# Shaping a minibinder for leucine-responsive regulatory protein

The target is the leucine-responsive regulatory protein from Actinomycetes, possibly a single domain of it.

Target sequence: MAAALDDVDHAIIELLRADGRMSIRAVAAQAHISRANAYARLDRLRGQGVIRGFTAVIDHEKYGKGLAAYVSVRIEQHSWERFRDYLRDIPEVDHAALVSGDVDLLLLVRVADAAALRTFVLERLQRIPEVRSTQTMFILDEPTLQGPR

Starting binder: PNLPELAGSREGREAVARLFYEAIESGAEDIDAEFERALGYLASSADAEEAEDLLERIFREDWNRRQ

Computed backbone of the complex, before any changes:
């Protein structure tokens, strides 16, 4: 059970979501707290797992992975943990979610082009023993609605 | 610079970070005083801004190790 976040914690999180490289000095100034307090709060947010880390934000087209698709997957009953372990080794899968409804998982897949997607689905994904079926939905546009994250 | 103090400073920088983190973990009543003490140690041969940048770098490096 996580401790409740206060307004200052929320402000710190929003500052770092907008600029993960913002100095702790600047965070403290903009959140109107002492620098020691900012360090203490950040240490707590890390320890509680609220802030899991910092990473690069990628332009996927310029990275050479400009085709995105959602792939829905039905898997064998009680297979989620084994399937999740497979996914960790599949760099084409950018995000995965166990979902409610008629399918079991929804994968966000990023590849270079349609041929790469077809190869991935047919030669990688559908070859996994636990996979019963897949359905692919090409993403036609993925606009950026907010800043870096 | 190649001064002897800078050459051995990794251990000193880690000690400063450890002292400040220990104060936070132990619930020290005056964490601002502990922060200023840590900066003073680091600033023995540098200005305060440079010392604070170093403390921040150590903090962020330790974040990765604690994962």
């Amino acid at each position: 059970m996580a401790a409740a976040l206060d307004d200052v914690d929320h402000a710190i999180i929003e500052l770092l979501r907008a600029d993960g490289r913002m100095s702790i000095r600047a965070v403290a100034a903009q959140a109107h707290i002492s620098r020691a307090n900012a360090y203490a709060r950040l240490d707590r947010l890390r320890g509680q797992g609220v802030i899991r880390g910092f990473t690069a934000v990628i332009d996927h087209e310029k990275y050479g992975k400009g085709l995105a698709a959602y792939v829905s997957v039905r898997i064998e009953q009680h297979s989620w943990e084994r399937f999740r372990d497979y996914l960790r080794d599949i760099p084409e899968v950018d995000h995965a979610a166990l979902v409610s409804g008629d399918v079991d998982l929804l994968l966000l897949v990023r590849v270079a082009d349609a041929a790469a997607l077809r190869t991935f689905v047919l030669e990688r994904l559908q070859r996994i023993p636990e996979v019963r079926s897949t359905q692919t939905m090409f993403i036609l546009d993925e606009p950026t609605l907010q800043g870096p994250r | 610079p190649n001064l002897p103090e800078l050459a051995g400073s990794r251990e000193g920088r880690e000690a400063v970070a450890r002292l400040f983190y220990e104060a936070i973990e132990s619930g020290a009543e005056d964490i601002d005083a502990e922060f200023e003490r840590a900066l003073g140690y680091l600033a023995s041969s540098a200005d305060a801004e440079e010392a604070e940048d170093l403390l921040e770098r150590i903090f962020r490096e330790d974040w990765n190790r604690r994962q």

All structures and outcomes here are computed, not measured, from predicted complexes assessed at their interface.

## Facing the target's Arg25 and Arg35

The first candidate changes the binder by Phe20Leu/Glu52Met, and predicted binding is much weaker. In the starting binder, Phe20 rests against target Tyr39, and Glu52 forms salt bridges with target Arg25 and Arg35. The changes remove a ring and a charge, but the model cannot place the candidate reliably, so neither can be singled out. The starting design remains the current lead.

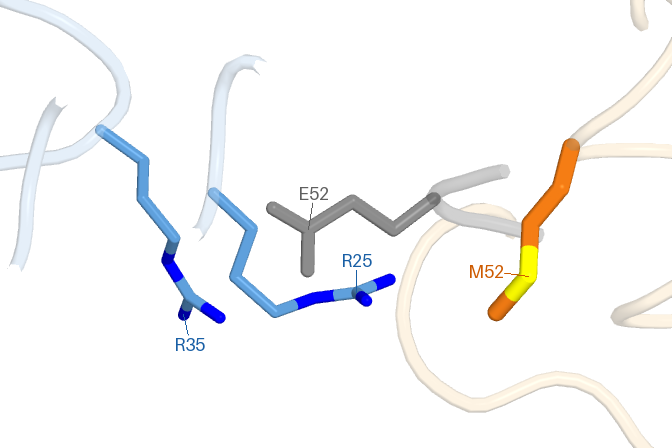
Glu52Met, overlaid on the earlier pose, with the old side chain gray, the new one orange, and target Arg25 and Arg35 blue. These views use one predicted model apiece and draw its polar contacts as dashes; the description keeps to bonds found in a majority of the models.

With Glu25Leu/Glu52Met, predicted binding is much stronger. Binder Glu25 has no stable partner, whereas Leu25 grazes target Asp43, perhaps sparing a repulsion between acids. Met52 gives up both salt bridges but still lies against target Arg35, which binder Glu49 now bridges. Methionine is evidently acceptable here, suggesting that either Phe20Leu harms the previous candidate or Glu25Leu rescues this one. This becomes the current lead.

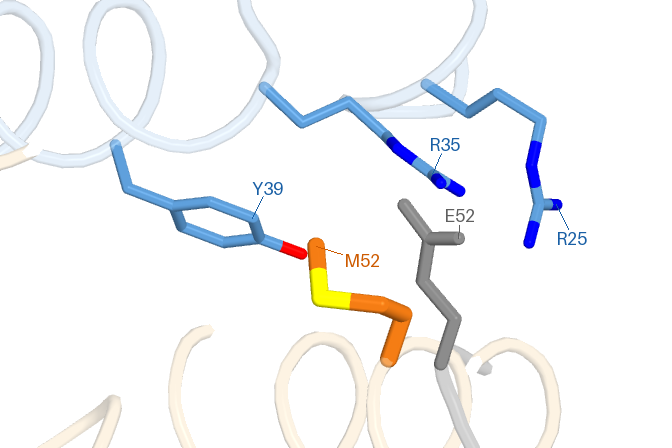
Glu52Met beside target Arg25, Arg35 and Tyr39.

## Along the target helix from Ala36 to Arg46

Phe35Trp/Arg66Val is far less likely to bind, by the model, and has no dependable placement. In the lead, Phe35 covers target Ala36, and Arg66 lies against target Arg46 despite their like charges. Tryptophan may be too bulky, or short, branched valine may lose packing and weaken helix 3.

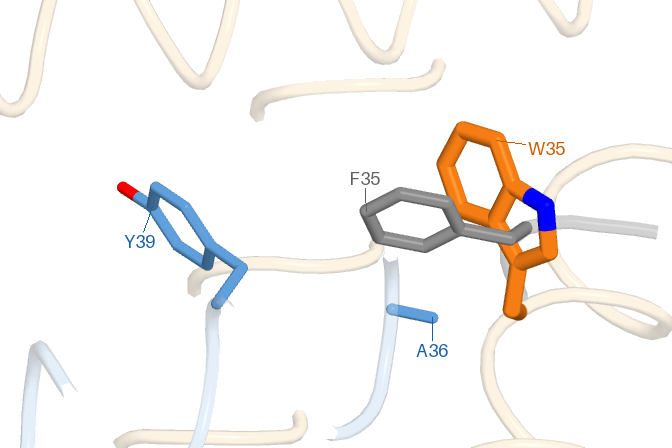
Phe35Trp with target Ala36 and Tyr39.

Ala7Ser/Ile24Thr/Ala38Leu is predicted to impair binding severely, leaving the complex uncertain. Of these binder positions, only Ile24 steadily touches the target, at Tyr39 and Asp43. Smaller, polar threonine would offer less hydrophobic surface there, making it a plausible but unproven cause.

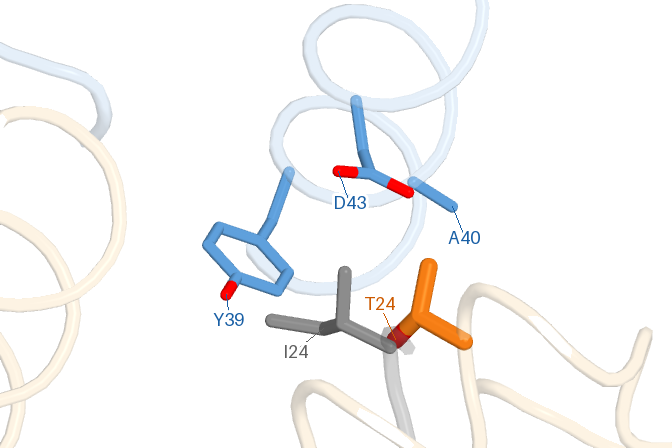
Binder Ile24Thr near target Tyr39, Ala40 and Asp43.

Trp63Tyr/Arg66Tyr gives much weaker predicted binding. The lead's Trp63 spreads across target Leu42, Arg46, Ile51 and Phe54, and Arg66 also leans on Arg46. Tyrosine probably covers this largely hydrophobic patch less fully than tryptophan, though no trustworthy pose emerges to separate the two changes.

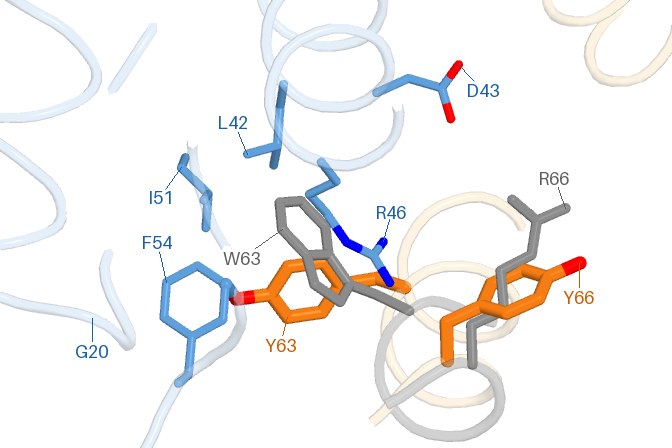
Trp63Tyr/Arg66Tyr among target Gly20, Leu42, Asp43, Arg46, Ile51 and Phe54.

## Helix 3 and the target's Met22 to Ile24

For Phe35Gly/Glu56Ala, the model finds binding far less likely and settles on no clear arrangement. The lead's Glu56 fits against target Ser23 and Ile24, with backbone-involving hydrogen bonds to target Ile24 and Tyr39. Alanine lacks its reach and carboxylate, while glycine removes the ring over target Ala36 and may loosen helix 2.

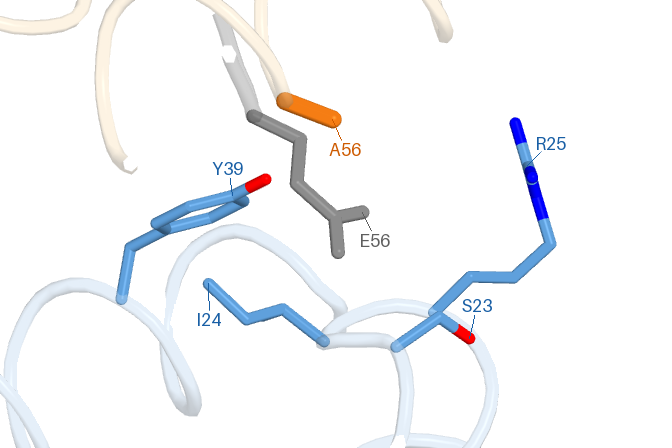
Glu56Ala, overlaid on the earlier pose, with target Ser23, Ile24, Arg25 and Tyr39.

Asp32Gln/Arg60Asp is predicted to weaken binding greatly. In the lead, Asp32 hydrogen-bonds to target Ser34, and Arg60 to the backbone of target Met22. Aspartate cannot replace arginine as a long donor, and glutamine may sit differently against the serine. The new contacts are too uncertain to check either idea.

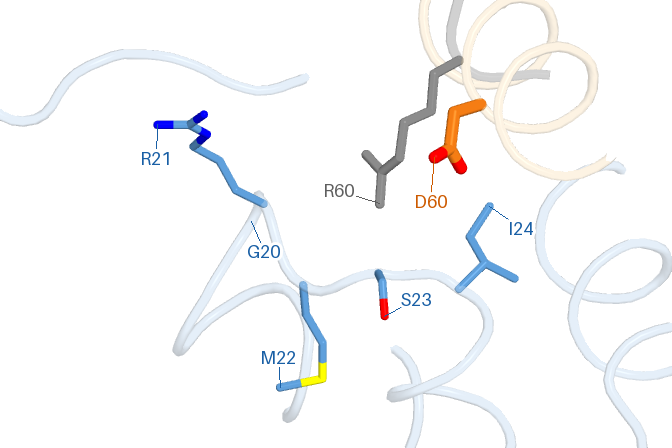
Arg60Asp, overlaid on the earlier pose, beside target Gly20 through Ile24.

With Phe59Ile/Asn64Glu, predicted binding is much weaker and the binder's position is unresolved. The lead's Asn64 has no regular partner, but Phe59 nestles among target Ile24, Tyr39, Leu42 and Asp43. Isoleucine preserves hydrophobicity without the broad ring, so poorer filling is the likelier explanation.

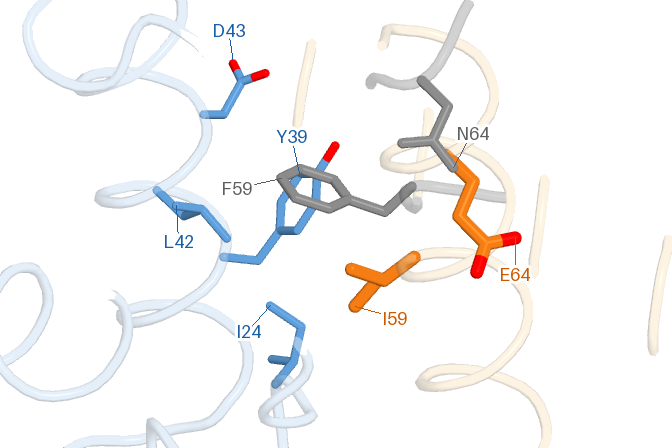
Phe59Ile/Asn64Glu with target Ile24, Tyr39, Leu42 and Asp43.

Glu56Gly/Gln67Leu is much less likely to bind, by the model, which offers no credible complex. The lead's terminal Gln67 touches target Gly53. Glycine at 56 strips away the side chain facing target Ser23 and Ile24 and may destabilize the helix, although the terminal change could also contribute.

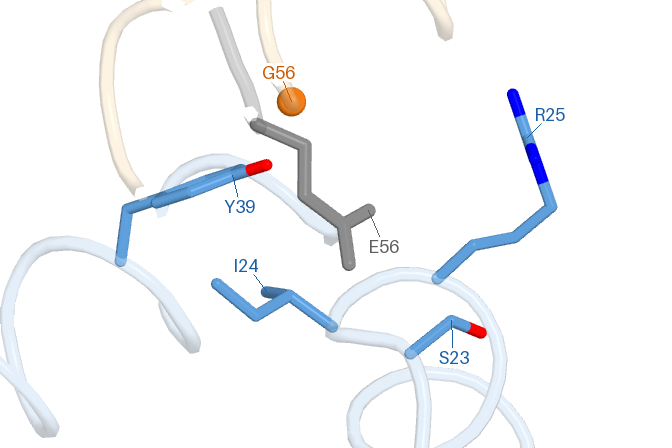
Glu56Gly, overlaid on the earlier pose, near target Ser23, Ile24, Arg25 and Tyr39.

Phe35Leu/Glu49Ala/Arg60Gly sharply weakens predicted binding. It shrinks the side chain over target Ala36, removes the acid bridging target Arg25 and Arg35, and deletes the donor to target Met22. Without a reliable structure, these losses cannot be disentangled. The current lead still carries only Glu25Leu/Glu52Met.

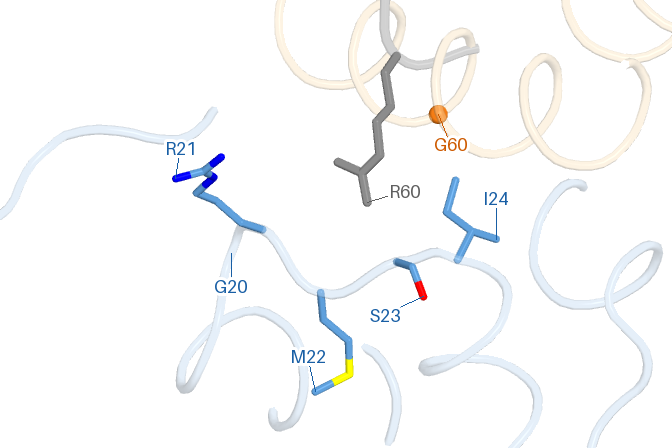
Arg60Gly, overlaid on the earlier pose, alongside target Gly20 through Ile24.

## The binder's framework and helix 3 face

Ala38Leu/Tyr41His is predicted to improve binding and becomes the current lead. Neither helix 2 position steadily touches the target before or after, so contacts do not explain the gain. Since Ala38Leu is tolerated here, it becomes a less likely culprit in the earlier Ala7Ser/Ile24Thr/Ala38Leu candidate.

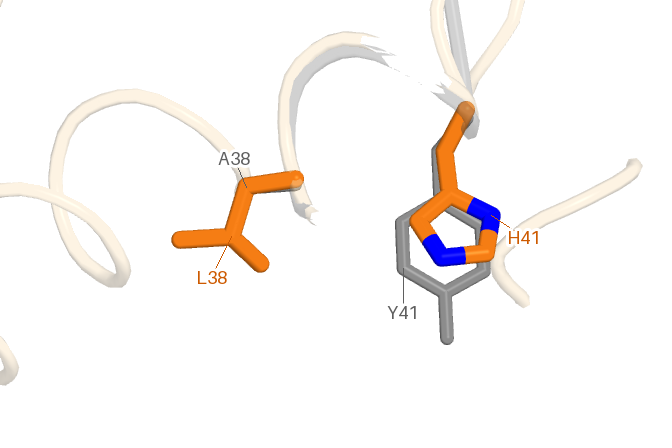
Ala38Leu/Tyr41His, with no target residue near enough to draw.

Gly12Ala/Phe20Met/Arg60Trp makes predicted binding stronger, and all three changes join the lead. Binder positions 12 and 20 have no lasting target contact in either version. Position 60 exchanges hydrogen bonds to the backbone of target Gly20 and Met22 for packing against target Ile24 and Phe54. Meanwhile, binder Asp62 loses a salt bridge to target Arg46, and Gln67 releases target Gly53 and Phe54. Burying the indole ring may outweigh these losses, but the other changes could help through the fold.

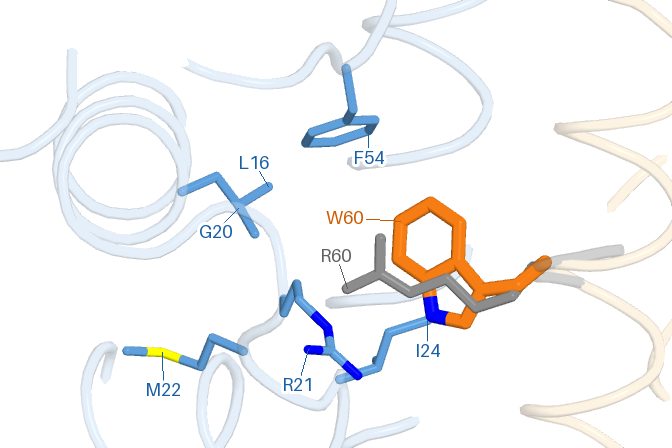
Arg60Trp among target Leu16, Gly20, Arg21, Met22, Ile24 and Phe54.

Asp53Lys/Glu56Asp/Arg66Leu leaves predicted binding about the same and is not kept. Lys53 loses the salt bridge to target Arg25. Asp56 no longer reaches target Ser23 and Ile24, but touches and hydrogen-bonds to target Tyr39, which binder Phe35 leaves. Leu66 only brushes target Arg46, and relief from like charges there may offset the losses.

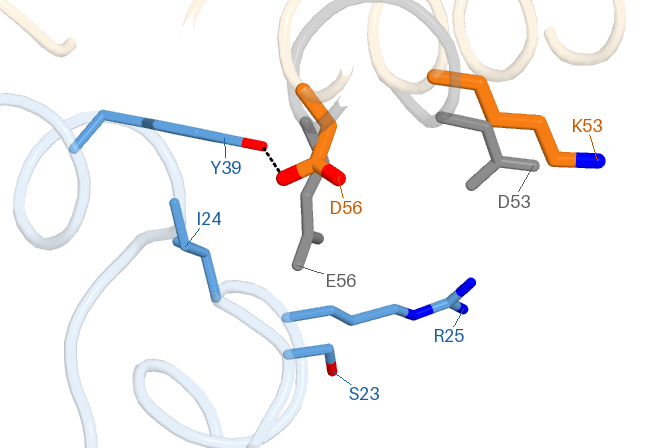
Asp53Lys/Glu56Asp with target Ser23, Ile24, Arg25 and Tyr39.

## Around the target's Ser34, Ala36 and Tyr39

Ile24Phe/Phe35Tyr is predicted to impair binding greatly. Binder Phe24 retains the contacts with target Tyr39 and Asp43, while Tyr35 keeps target Ala36 but loses Tyr39. The larger side chains may crowd this surface, though the contacts alone scarcely explain so large a drop.

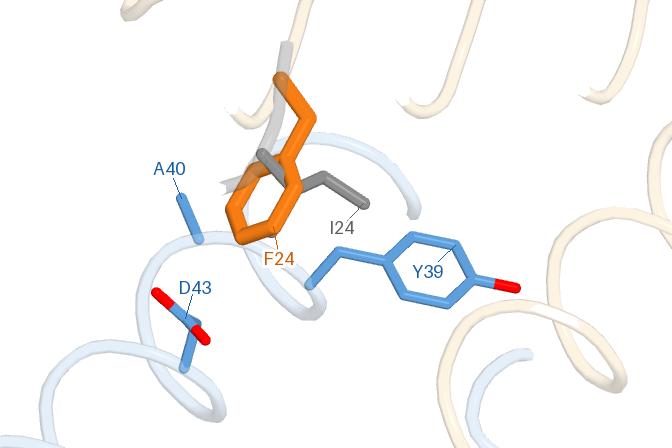
Binder Ile24Phe near target Tyr39, Ala40 and Asp43.

Leu25Phe/Asp32His is far less likely to bind, by the model. The binder shifts: position 25 moves from the edge of target Asp43 onto target Val121 and Leu122, and His32 lacks the hydrogen bond to target Ser34. Losing a polar anchor while adding an aromatic surface may encourage this rearrangement.

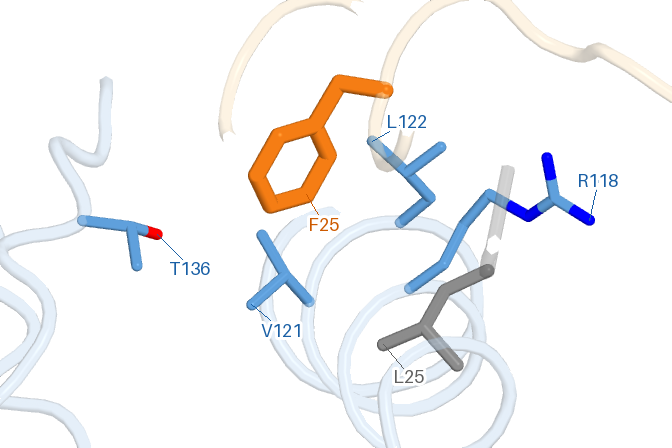
Leu25Phe, with the old binder overlaid on the new pose, near target Arg118, Val121, Leu122 and Thr136.

For Leu25Tyr/Glu56Leu, predicted binding is much weaker. Tyr25 skims target Asp43 just as leucine does. Leu56 still touches target Ile24 and keeps its own backbone bond to target Tyr39, but loses the hydrogen bond to the Ile24 backbone. Binder Phe35 also loses Tyr39. Together with the alanine, glycine and aspartate candidates, this suggests that position 56 needs a side chain that accepts hydrogen bonds.

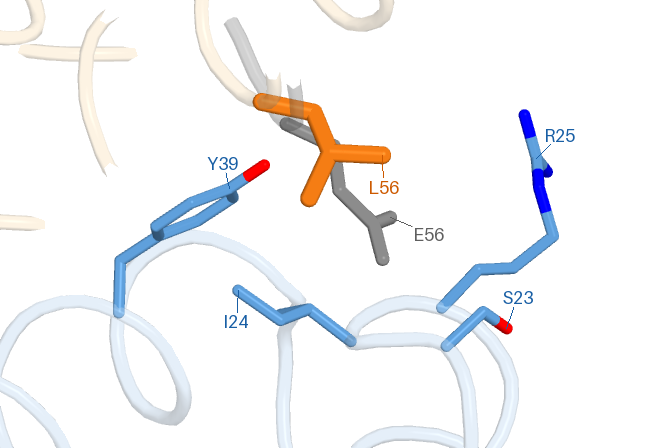
Glu56Leu beside target Ser23, Ile24, Arg25 and Tyr39.

Ile31Val/Ala43Pro makes essentially no difference to predicted binding, so the lead stands. Valine still reaches target Ala36, suggesting that isoleucine's extra carbon is dispensable. Binder position 43 sits in a loop, where proline is often accommodated, and neither residue there engages the target steadily.

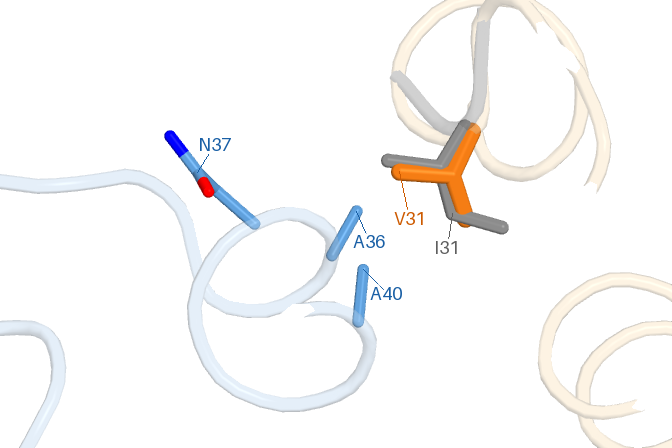
Ile31Val with target Ala36, Asn37 and Ala40.

With Ile31Leu/Phe35Tyr, predicted binding is weaker and the lead is retained. Both new side chains still meet target Ala36, but position 35 again loses target Tyr39. The repetition suggests that the added hydroxyl fits poorly, although Phe35Tyr is never tested alone.

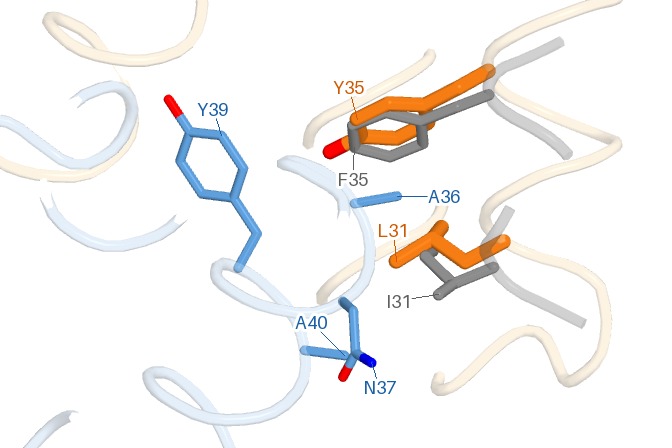
Ile31Leu/Phe35Tyr against target Ala36, Asn37, Tyr39 and Ala40.

## The whole interface

The best design carries Gly12Ala/Phe20Met/Glu25Leu/Ala38Leu/Tyr41His/Glu52Met/Arg60Trp, and its predicted binding is much stronger than the starting binder's, with a confidently modelled interface.

Final binder: PNLPELAGSREAREAVARLMYEAILSGAEDIDAEFERLLGHLASSADAEEAMDLLERIFWEDWNRRQ

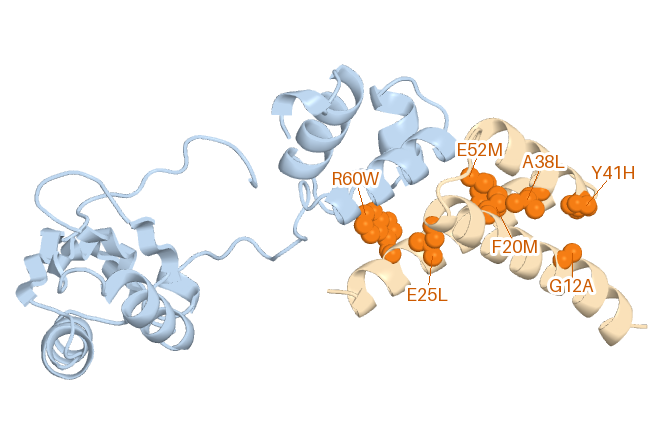
The final complex, with the target pale blue, the binder pale orange, and side chains that differ from the start as orange spheres.

The predictions favor large aromatics on binder helix 3: Phe59, Trp60 and Trp63 together cover target Ile24, Tyr39, Leu42, Ile51 and Phe54. Alongside them, binder Ile24, Phe35 and isoleucine or valine at 31 suit the surface around target Ala36 and Tyr39.

They also favor well-placed acids: binder Asp32 for target Ser34, glutamate or possibly aspartate at 56, and Glu49 and Asp53 facing the target's Arg25 and Arg35 patch. Not every salt bridge appears necessary, since binder Met52 paired with Leu25 is preferred over two glutamates.

Because the changes come in groups, individual warnings remain inferences. The predictions argue against shrinking binder Phe59 or Trp63, replacing Phe35 or Asp32, making binder position 24 polar or aromatic, and removing the carboxylate at 56.